# Minibinder design against a pentapeptide repeat-containing protein

A valine on an exposed strand sat at the centre of the site on the target, a pentapeptide repeat-containing protein from Sar. A 79-residue minibinder was edited against it, each step starting from the running best. Every structure, gain, loss and tie described here was computed rather than measured.

Target sequence: MAEGTFKKVNFKEAVLSKAYAKAADFEGADFSNAVVDRVSFDGSNLKGSIFSNAVLSGTSFVGADLTDSDFTDTYMGEFNLRELCKNPTLKGTNPVTQAPTKESAGCK

Starting binder: DNYIPIVIGNYGDDPISEEVLKYIYERLIRAGVSEELIKKFLDKLSKGDEDDLEELEELAKEIQKSAKNRPVKIIFLPN

Here is the predicted structure of the unmutated complex.
Amino acid sequence: MAEGTFKKVNFKEAVLSKAYAKAADFEGADFSNAVVDRVSFDGSNLKGSIFSNAVLSGTSFVGADLTDSDFTDTYMGEFNLRELCKNPTLKGTNPVTQAPTKESAGCK
Amino acid sequence: DNYIPIVIGNYGDDPISEEVLKYIYERLIRAGVSEELIKKFLDKLSKGDEDDLEELEELAKEIQKSAKNRPVKIIFLPN
């Protein structure tokens, strides 16, 4: 999956486990209700992506573009959430779900 | 369109957790795959033995063929 193009791809209810998805383009991809376990999205374009109700255990977003993403009702560990909330691109509003990005993740 | 994608990589040495195996089981049951075939697949998957990859791919093909309610796509990512 690394360096691939997956714009607006439908990953609803998918199970992705131990996938290396670094530096890929997932702009507008829909991971609603997916299980995304120990996946690396490091350096990926996740602009406008949807993770509503996803399980994100052990998943990394280091250096990813999270602008306009939706993290409503996601599950992840405290460390991973803290790291997610530090991402400077965690801002905006999802154009499909209308979720306010930073608030959707539960960041303070 | 209506597919349930199951994408399994080989990143790291750890086996797939019991929690993730449970999520796979639930999706395959809903897709109408027989419990016997699902258990065979998940048993091989949980062991993480690279010698089992060929058998895992064969089981995945059987699962995809037998899914009656919703199509399933099982993808094993290369090294």

That valine was target Val15. The binder's first strand paired with the target backbone at Val15 and Ser17, while binder Ile6, Ile24 and Arg27 gathered around the valine. The following binder loop reached target Lys18 and Arg38, the first helix lay across target Val35 and Asp37, and binder Arg70 formed a salt bridge with target Glu13. All edits refer to binder positions.

Step 1. S17D with I24V was a non-event for predicted binding. Binder position 17 only grazed target Arg38 either way, and the smaller Val24 still rested on target Val15. Binder Asn10 took over from Tyr11 in holding target Lys18. The starting design remained the running best.

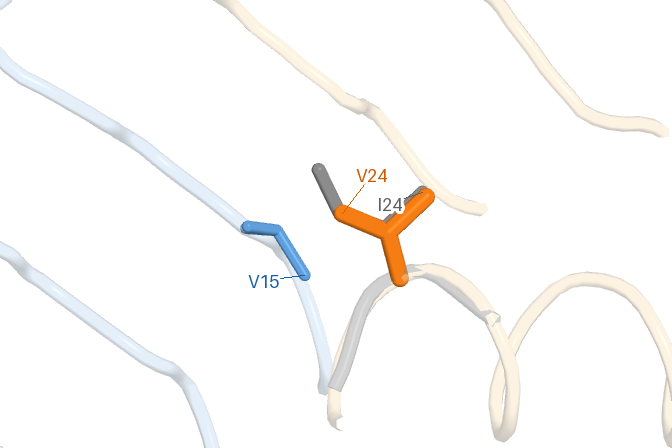
I24V beside target Val15, with the old side chain gray, the new one orange and the target blue. Throughout, dashed lines are the polar contacts of just the one model drawn; some don't hold up in repeat predictions, and the text doesn't count them.

Step 2. In silico, V20N with Y23I lowered affinity sharply. Binder Val20 had lain against target Asp37, and binder Tyr23 against target Val35, but the variant could not be placed reliably. A polar asparagine and a branched isoleucine may have spoiled this helix face, though neither was tested alone.

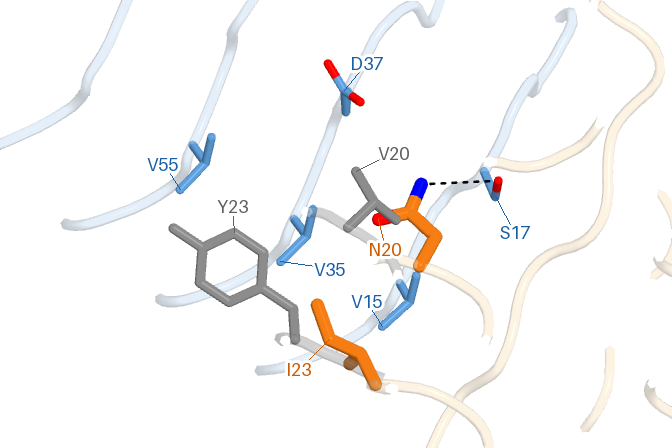
V20N and Y23I with target Val15, Ser17, Val35, Asp37 and Val55.

Step 3. The V7L and R27H variant was predicted to bind worse. Binder Leu7 kept the strand pairing and added contact with target Met1. Binder His27, however, lost arginine's hydrogen bonds to the backbone of target Glu13 and Asn33 and scarcely reached Val15, making the shorter side chain the likelier cause.

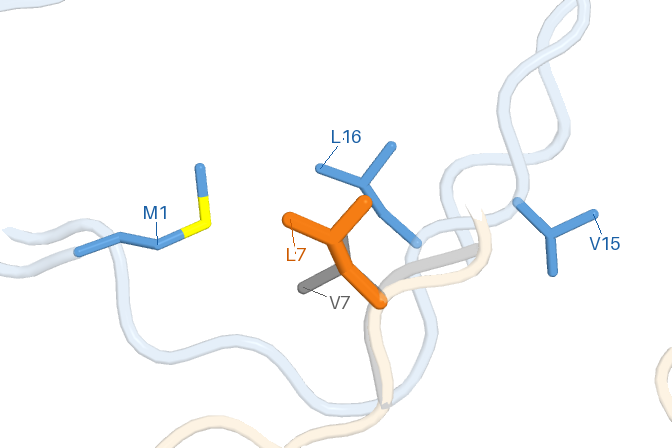
V7L with target Met1, Val15 and Leu16.

Step 4. With R27K and R70M, the modelled interaction was undermined. Binder Lys27 still reached target Glu13 and Val15 but let go of Asn33, and the uncharged binder Met70 gave up the salt bridge to target Glu13. Lysine's amine probably could not span the backbone sites that arginine's broad guanidinium had linked.

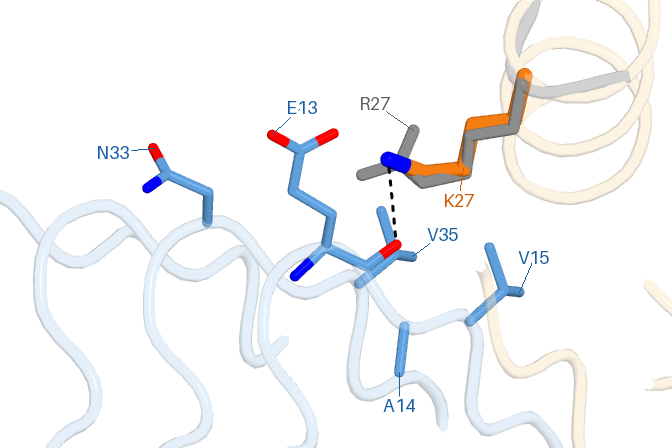
R27K with target Glu13, Val15 and Asn33.

Step 5. V7I with D14E was a gain for predicted binding, and both entered the running best. Binder Ile7 preserved the strand pairing and the contact with target Leu16 while also reaching Met1. Binder Glu14 repeated aspartate's bonds to target Lys18 and Arg38. The added nonpolar packing was a plausible explanation, although the edits were not separated here.

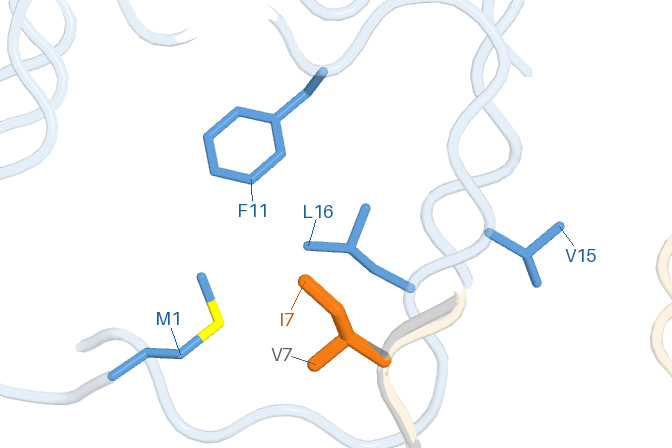
V7I with target Met1, Phe11, Val15 and Leu16.

Step 6. In silico, I6N with R70Y caused a large drop in affinity. No dependable binding arrangement emerged. Binder Ile6 had covered target Val15, and binder Arg70 had paired with target Glu13, so the variant presumably sacrificed a hydrophobic contact and a charge pair together.

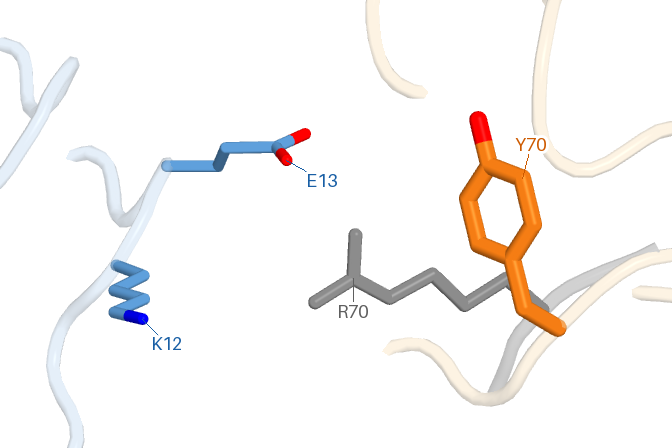
R70Y, laid onto the earlier design's pose, with target Lys12 and Glu13.

Step 7. The N10D and V20Y variant was predicted to bind far worse, and its position on the target was uncertain. Binder Asn10 had shared a backbone hydrogen bond with target Lys18, and binder Val20 had touched target Asp37. Tyrosine may have been too bulky there, though the new charge in the loop could also have mattered.

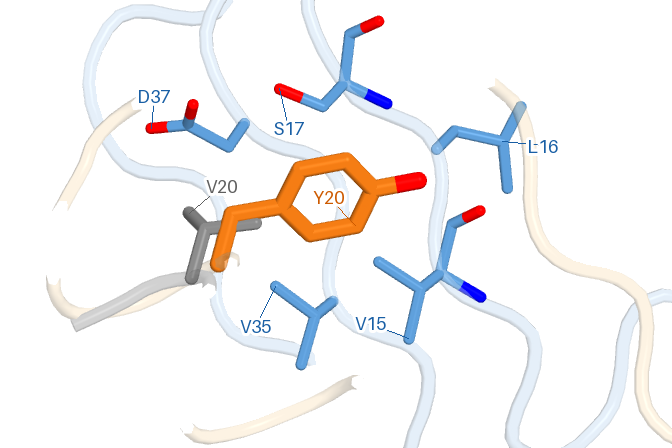
V20Y, laid onto the earlier design's pose, with target Ser17, Val35 and Asp37.

Step 8. With P5I and E57N, the modelled interaction was reinforced, and both were carried forward. Binder Ile5 kept the backbone bond to target Val15 and leaned on Phe11, where proline had met Ala14. Isoleucine suits both a strand and an aromatic neighbour, which may explain the gain. Binder position 57 had no lasting target contact either way.

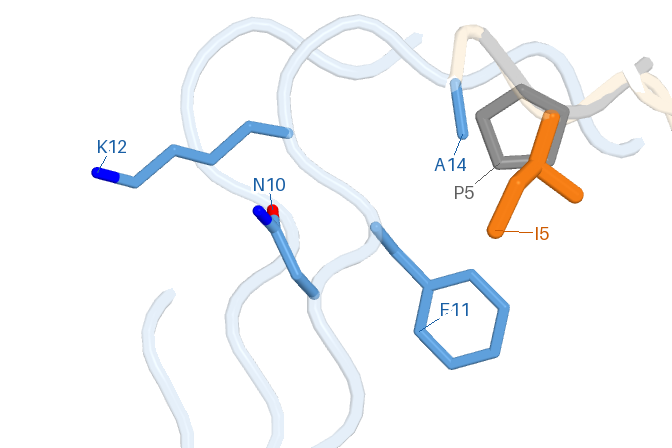
P5I with target Asn10, Phe11, Lys12 and Ala14.

Step 9. D1S with L77H counted as a gain for predicted binding and became the running best. Binder Ser1 retained the backbone hydrogen bond to target Asn10. Binder His77 stayed against target Met1 but left Ala19, while binder Tyr11 picked up target Arg38. These small shifts did not clearly explain the improvement.

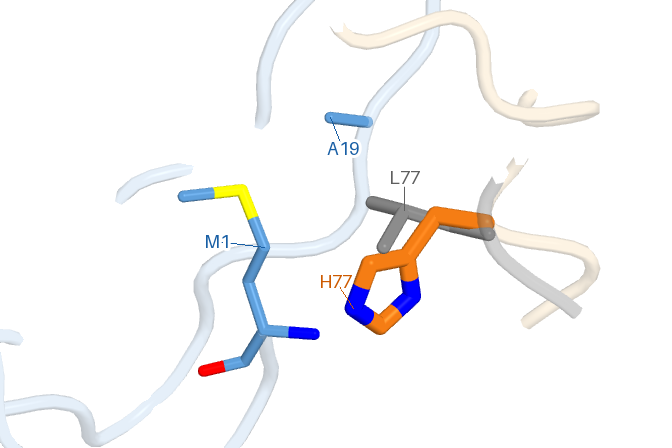
L77H with target Met1 and Ala19.

Step 10. In silico, Y11H with R27K lowered affinity greatly. Binder His11 gained a hydrogen bond to target Tyr20 but lost Arg38 and Ser40. Binder Lys27 traded its hold on the target backbone and Val15 for a salt bridge to Glu13, while binder Arg30 lost its own bridge to that glutamate. As in step 4, positive charge alone seemed insufficient at position 27.

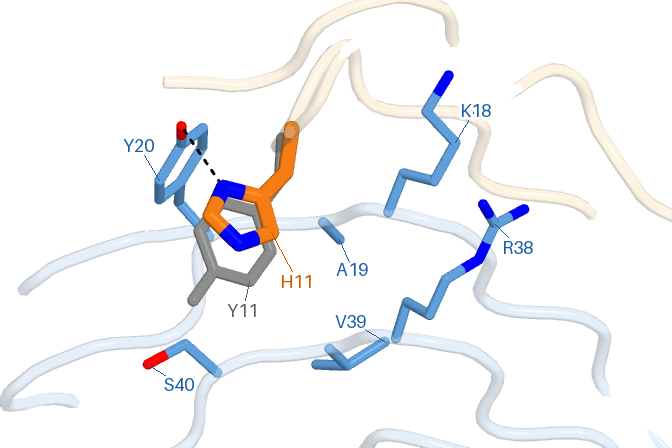
Y11H with target Lys18, Tyr20, Arg38 and Ser40.

Step 11. The I5P and Y11F variant was expected to bind worse. Restoring proline moved binder position 5 from target Phe11 back to Ala14. The binder's new Phe11 kept none of tyrosine's contacts with target Lys18, Tyr20, Arg38 and Ser40. Either could have contributed, but a cost for proline agreed with step 8.

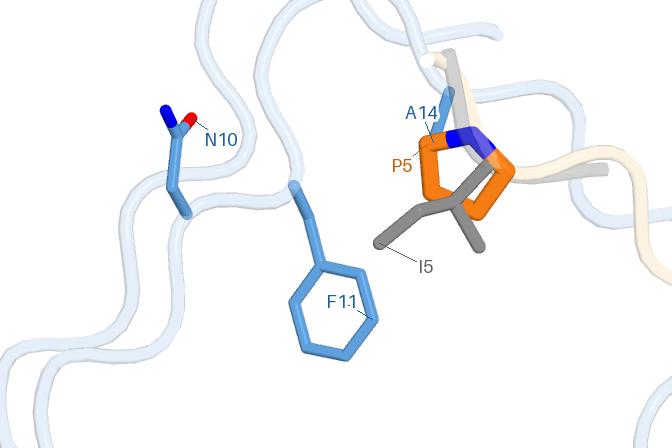
I5P with target Asn10, Phe11 and Ala14.

Step 12. With I4H and I24Y, the modelled interaction was badly undermined. Binder position 4 stayed at the fringe, near target Glu13. Binder Tyr24 still met target Val15, but binder Ile6 no longer did, and binder Asn10 lost its backbone bond to target Lys18. The large ring may have crowded a space that had accepted isoleucine or valine.

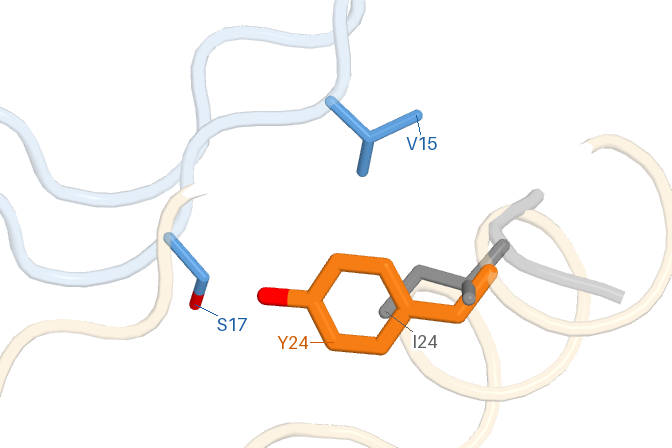
I24Y with target Val15 and Ser17.

Step 13. I5M with Y11E made little difference to predicted binding, and neither was kept. Binder Met5 reached target Phe11 as isoleucine had, suggesting that another sizeable hydrophobic residue could serve. Binder Glu11 held target Lys18 and Tyr20 but not Arg38 or Ser40. New contacts between binder Pro78 and target Met1 may have offset losses at binder Ile6 and His77.

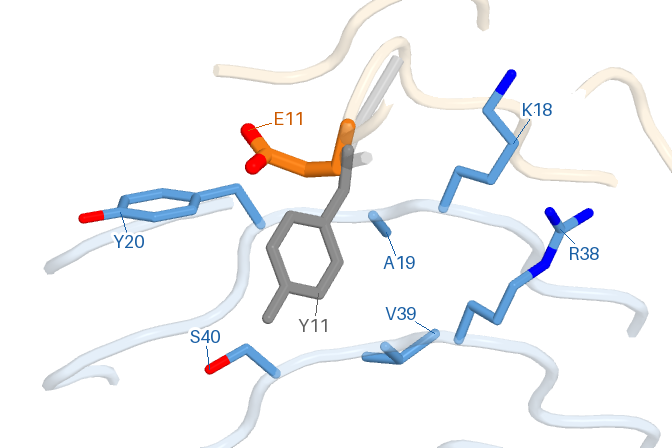
Y11E with target Lys18, Tyr20, Arg38 and Ser40.

Step 14. In silico, Y11F with Y23E left affinity about the same, and the running best stood. Binder Phe11 again disengaged from the target, while binder Glu23 lay on target Val35 as tyrosine had. The contacts at binder position 11 thus looked dispensable, which pointed to proline as the main liability in step 11.

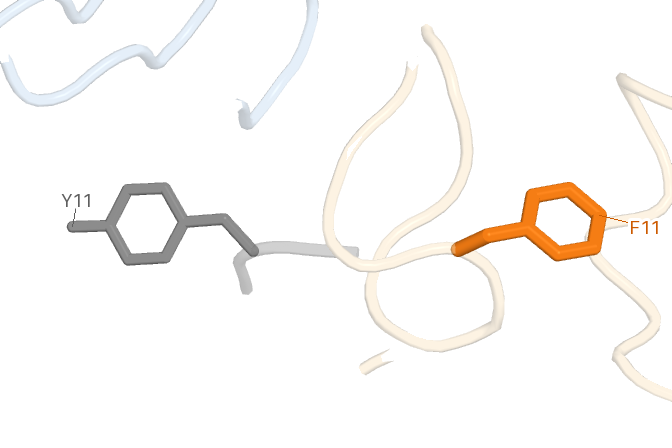
Y11F, with the old binder laid onto the new pose and no target residue close enough to draw.

Step 15. The R30M and R70Y variant was predicted to bind much worse. Each arginine had formed a salt bridge with target Glu13, and neither replacement stayed in touch with the target. Binder Arg27 switched to a salt bridge with that glutamate, leaving its backbone and target Val15. The neighbouring arginines may normally have satisfied the charge, freeing Arg27 for those contacts.

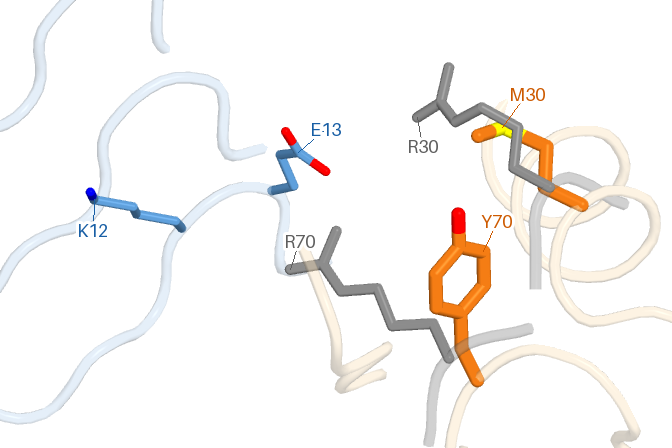
R70Y and R30M with target Lys12 and Glu13.

Step 16. With I4L and F76I, the modelled interaction was strengthened, and both joined the running best. Binder Leu4 still only brushed target Glu13, and binder position 76 remained out of steady contact. Elsewhere, binder Arg27 added packing against target Glu13, and binder Asn10 rearranged its bonds to target Lys18 as binder Tyr11 withdrew. The benefit was probably indirect, since the edited residues' own contacts did not explain it.

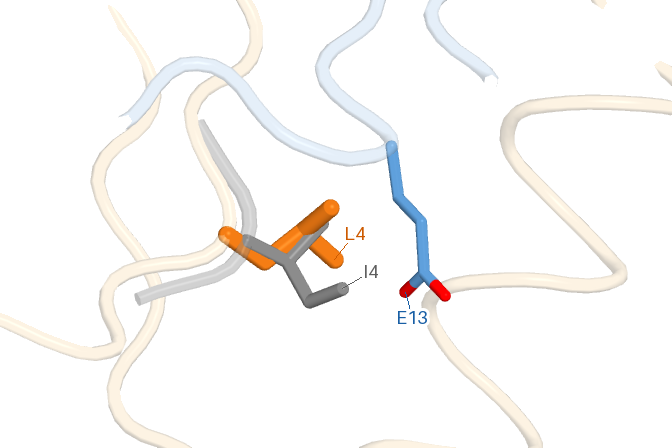
I4L with target Glu13.

Step 17. S1T with R27N was a heavy loss for predicted binding. Binder Thr1 lost the hydrogen bond to target Asn10. Binder Asn27 still bonded to the backbone of target Glu13 but reached neither Asn33 nor Val15, and binder Val20 came off target Asp37. New contacts from binder Tyr23 to target Val15 and Asn33 apparently could not replace arginine's.

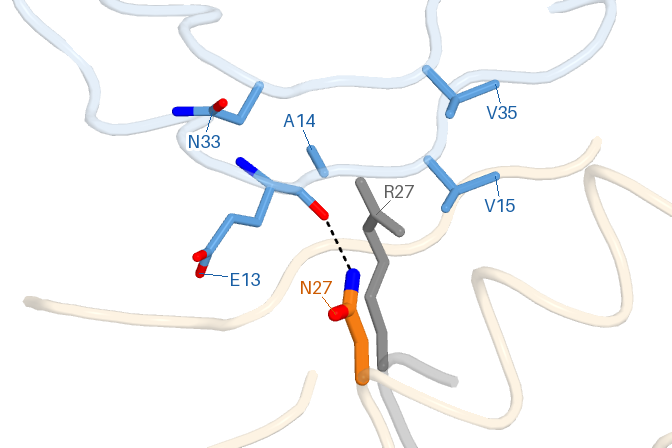
R27N with target Glu13, Val15 and Asn33.

Step 18. In silico, E14D with Y23H hardly altered affinity, and neither was adopted. Binder position 14 bonded to target Lys18 through its backbone with either acid, and binder His23 maintained the contact with target Val35. This apparent indifference to the acid's length hinted that V7I had mattered more in step 5.

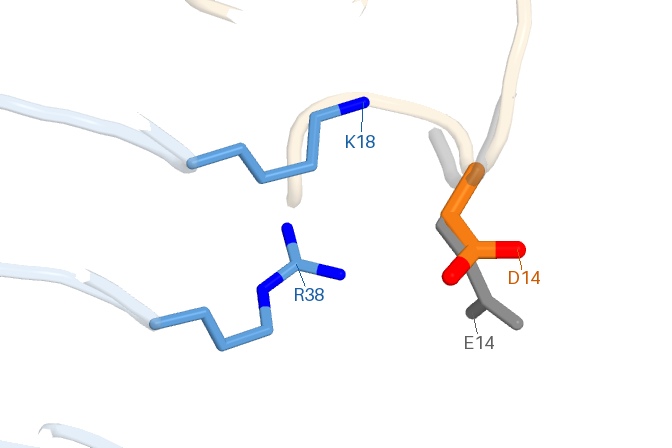
E14D with target Lys18 and Arg38.

Step 19. The I6R and E14S variant was predicted to bind far worse, with no trustworthy placement on the target. Binder Glu14 had held target Lys18 through its backbone, which serine could in principle also do. Putting a charge where binder Ile6 had covered target Val15 was the likelier problem, echoing the polar replacement in step 6.

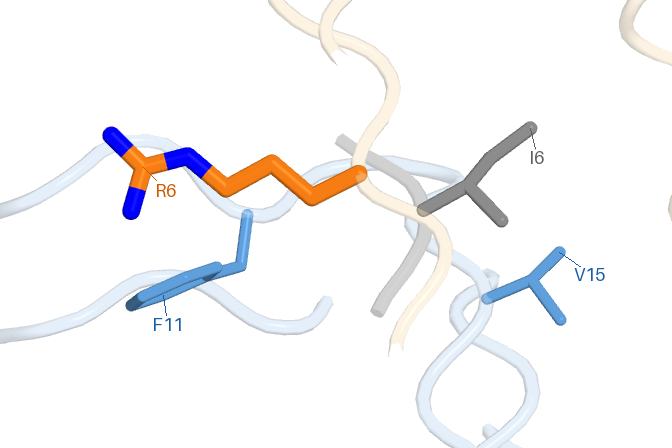
I6R, laid onto the earlier design's pose, with target Phe11 and Val15.

The overall best was the design from step 16, carrying D1S, I4L, P5I, V7I, D14E, E57N, F76I and L77H. It was predicted to bind far better than the start, and its interface was modelled with confidence.

Final binder: SNYLIIIIGNYGDEPISEEVLKYIYERLIRAGVSEELIKKFLDKLSKGDEDDLEELNELAKEIQKSAKNRPVKIIIHPN

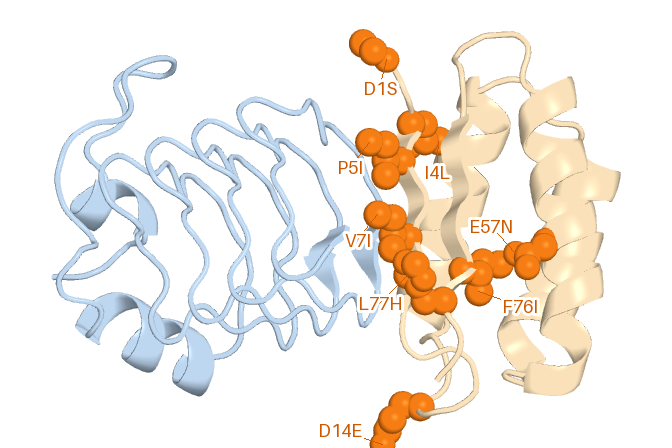
The whole final complex, with the target pale blue, the binder pale orange and side chains that differ from the start as orange spheres.

The predictions favored a binder strand paired with the target backbone at Val15 and Ser17, with hydrophobic side chains along it. Binder position 5 did well with isoleucine or methionine against target Phe11, position 6 with isoleucine against target Val15, and position 7 with isoleucine against target Met1 and Leu16. On the binder helix, compact aliphatic residues were preferred: valine at 20, and isoleucine or valine at 24.

They also favored arginine at binder position 27, where it linked the backbone of target Glu13 and Asn33 while covering Val15. Further positive charge belonged near target Glu13, supplied by binder Arg70 and, in some designs, Arg30. Binder positions 11 and 23 accepted several side chains, and 14 accepted either acid.

Because edits came in pairs, these preferences remained inferences. The changes to avoid in the binder, as predicted, were proline at 5, polar or charged residues at 6, asparagine or tyrosine at 20, a large ring at 24, replacement of Arg27, and removal of the arginines facing target Glu13.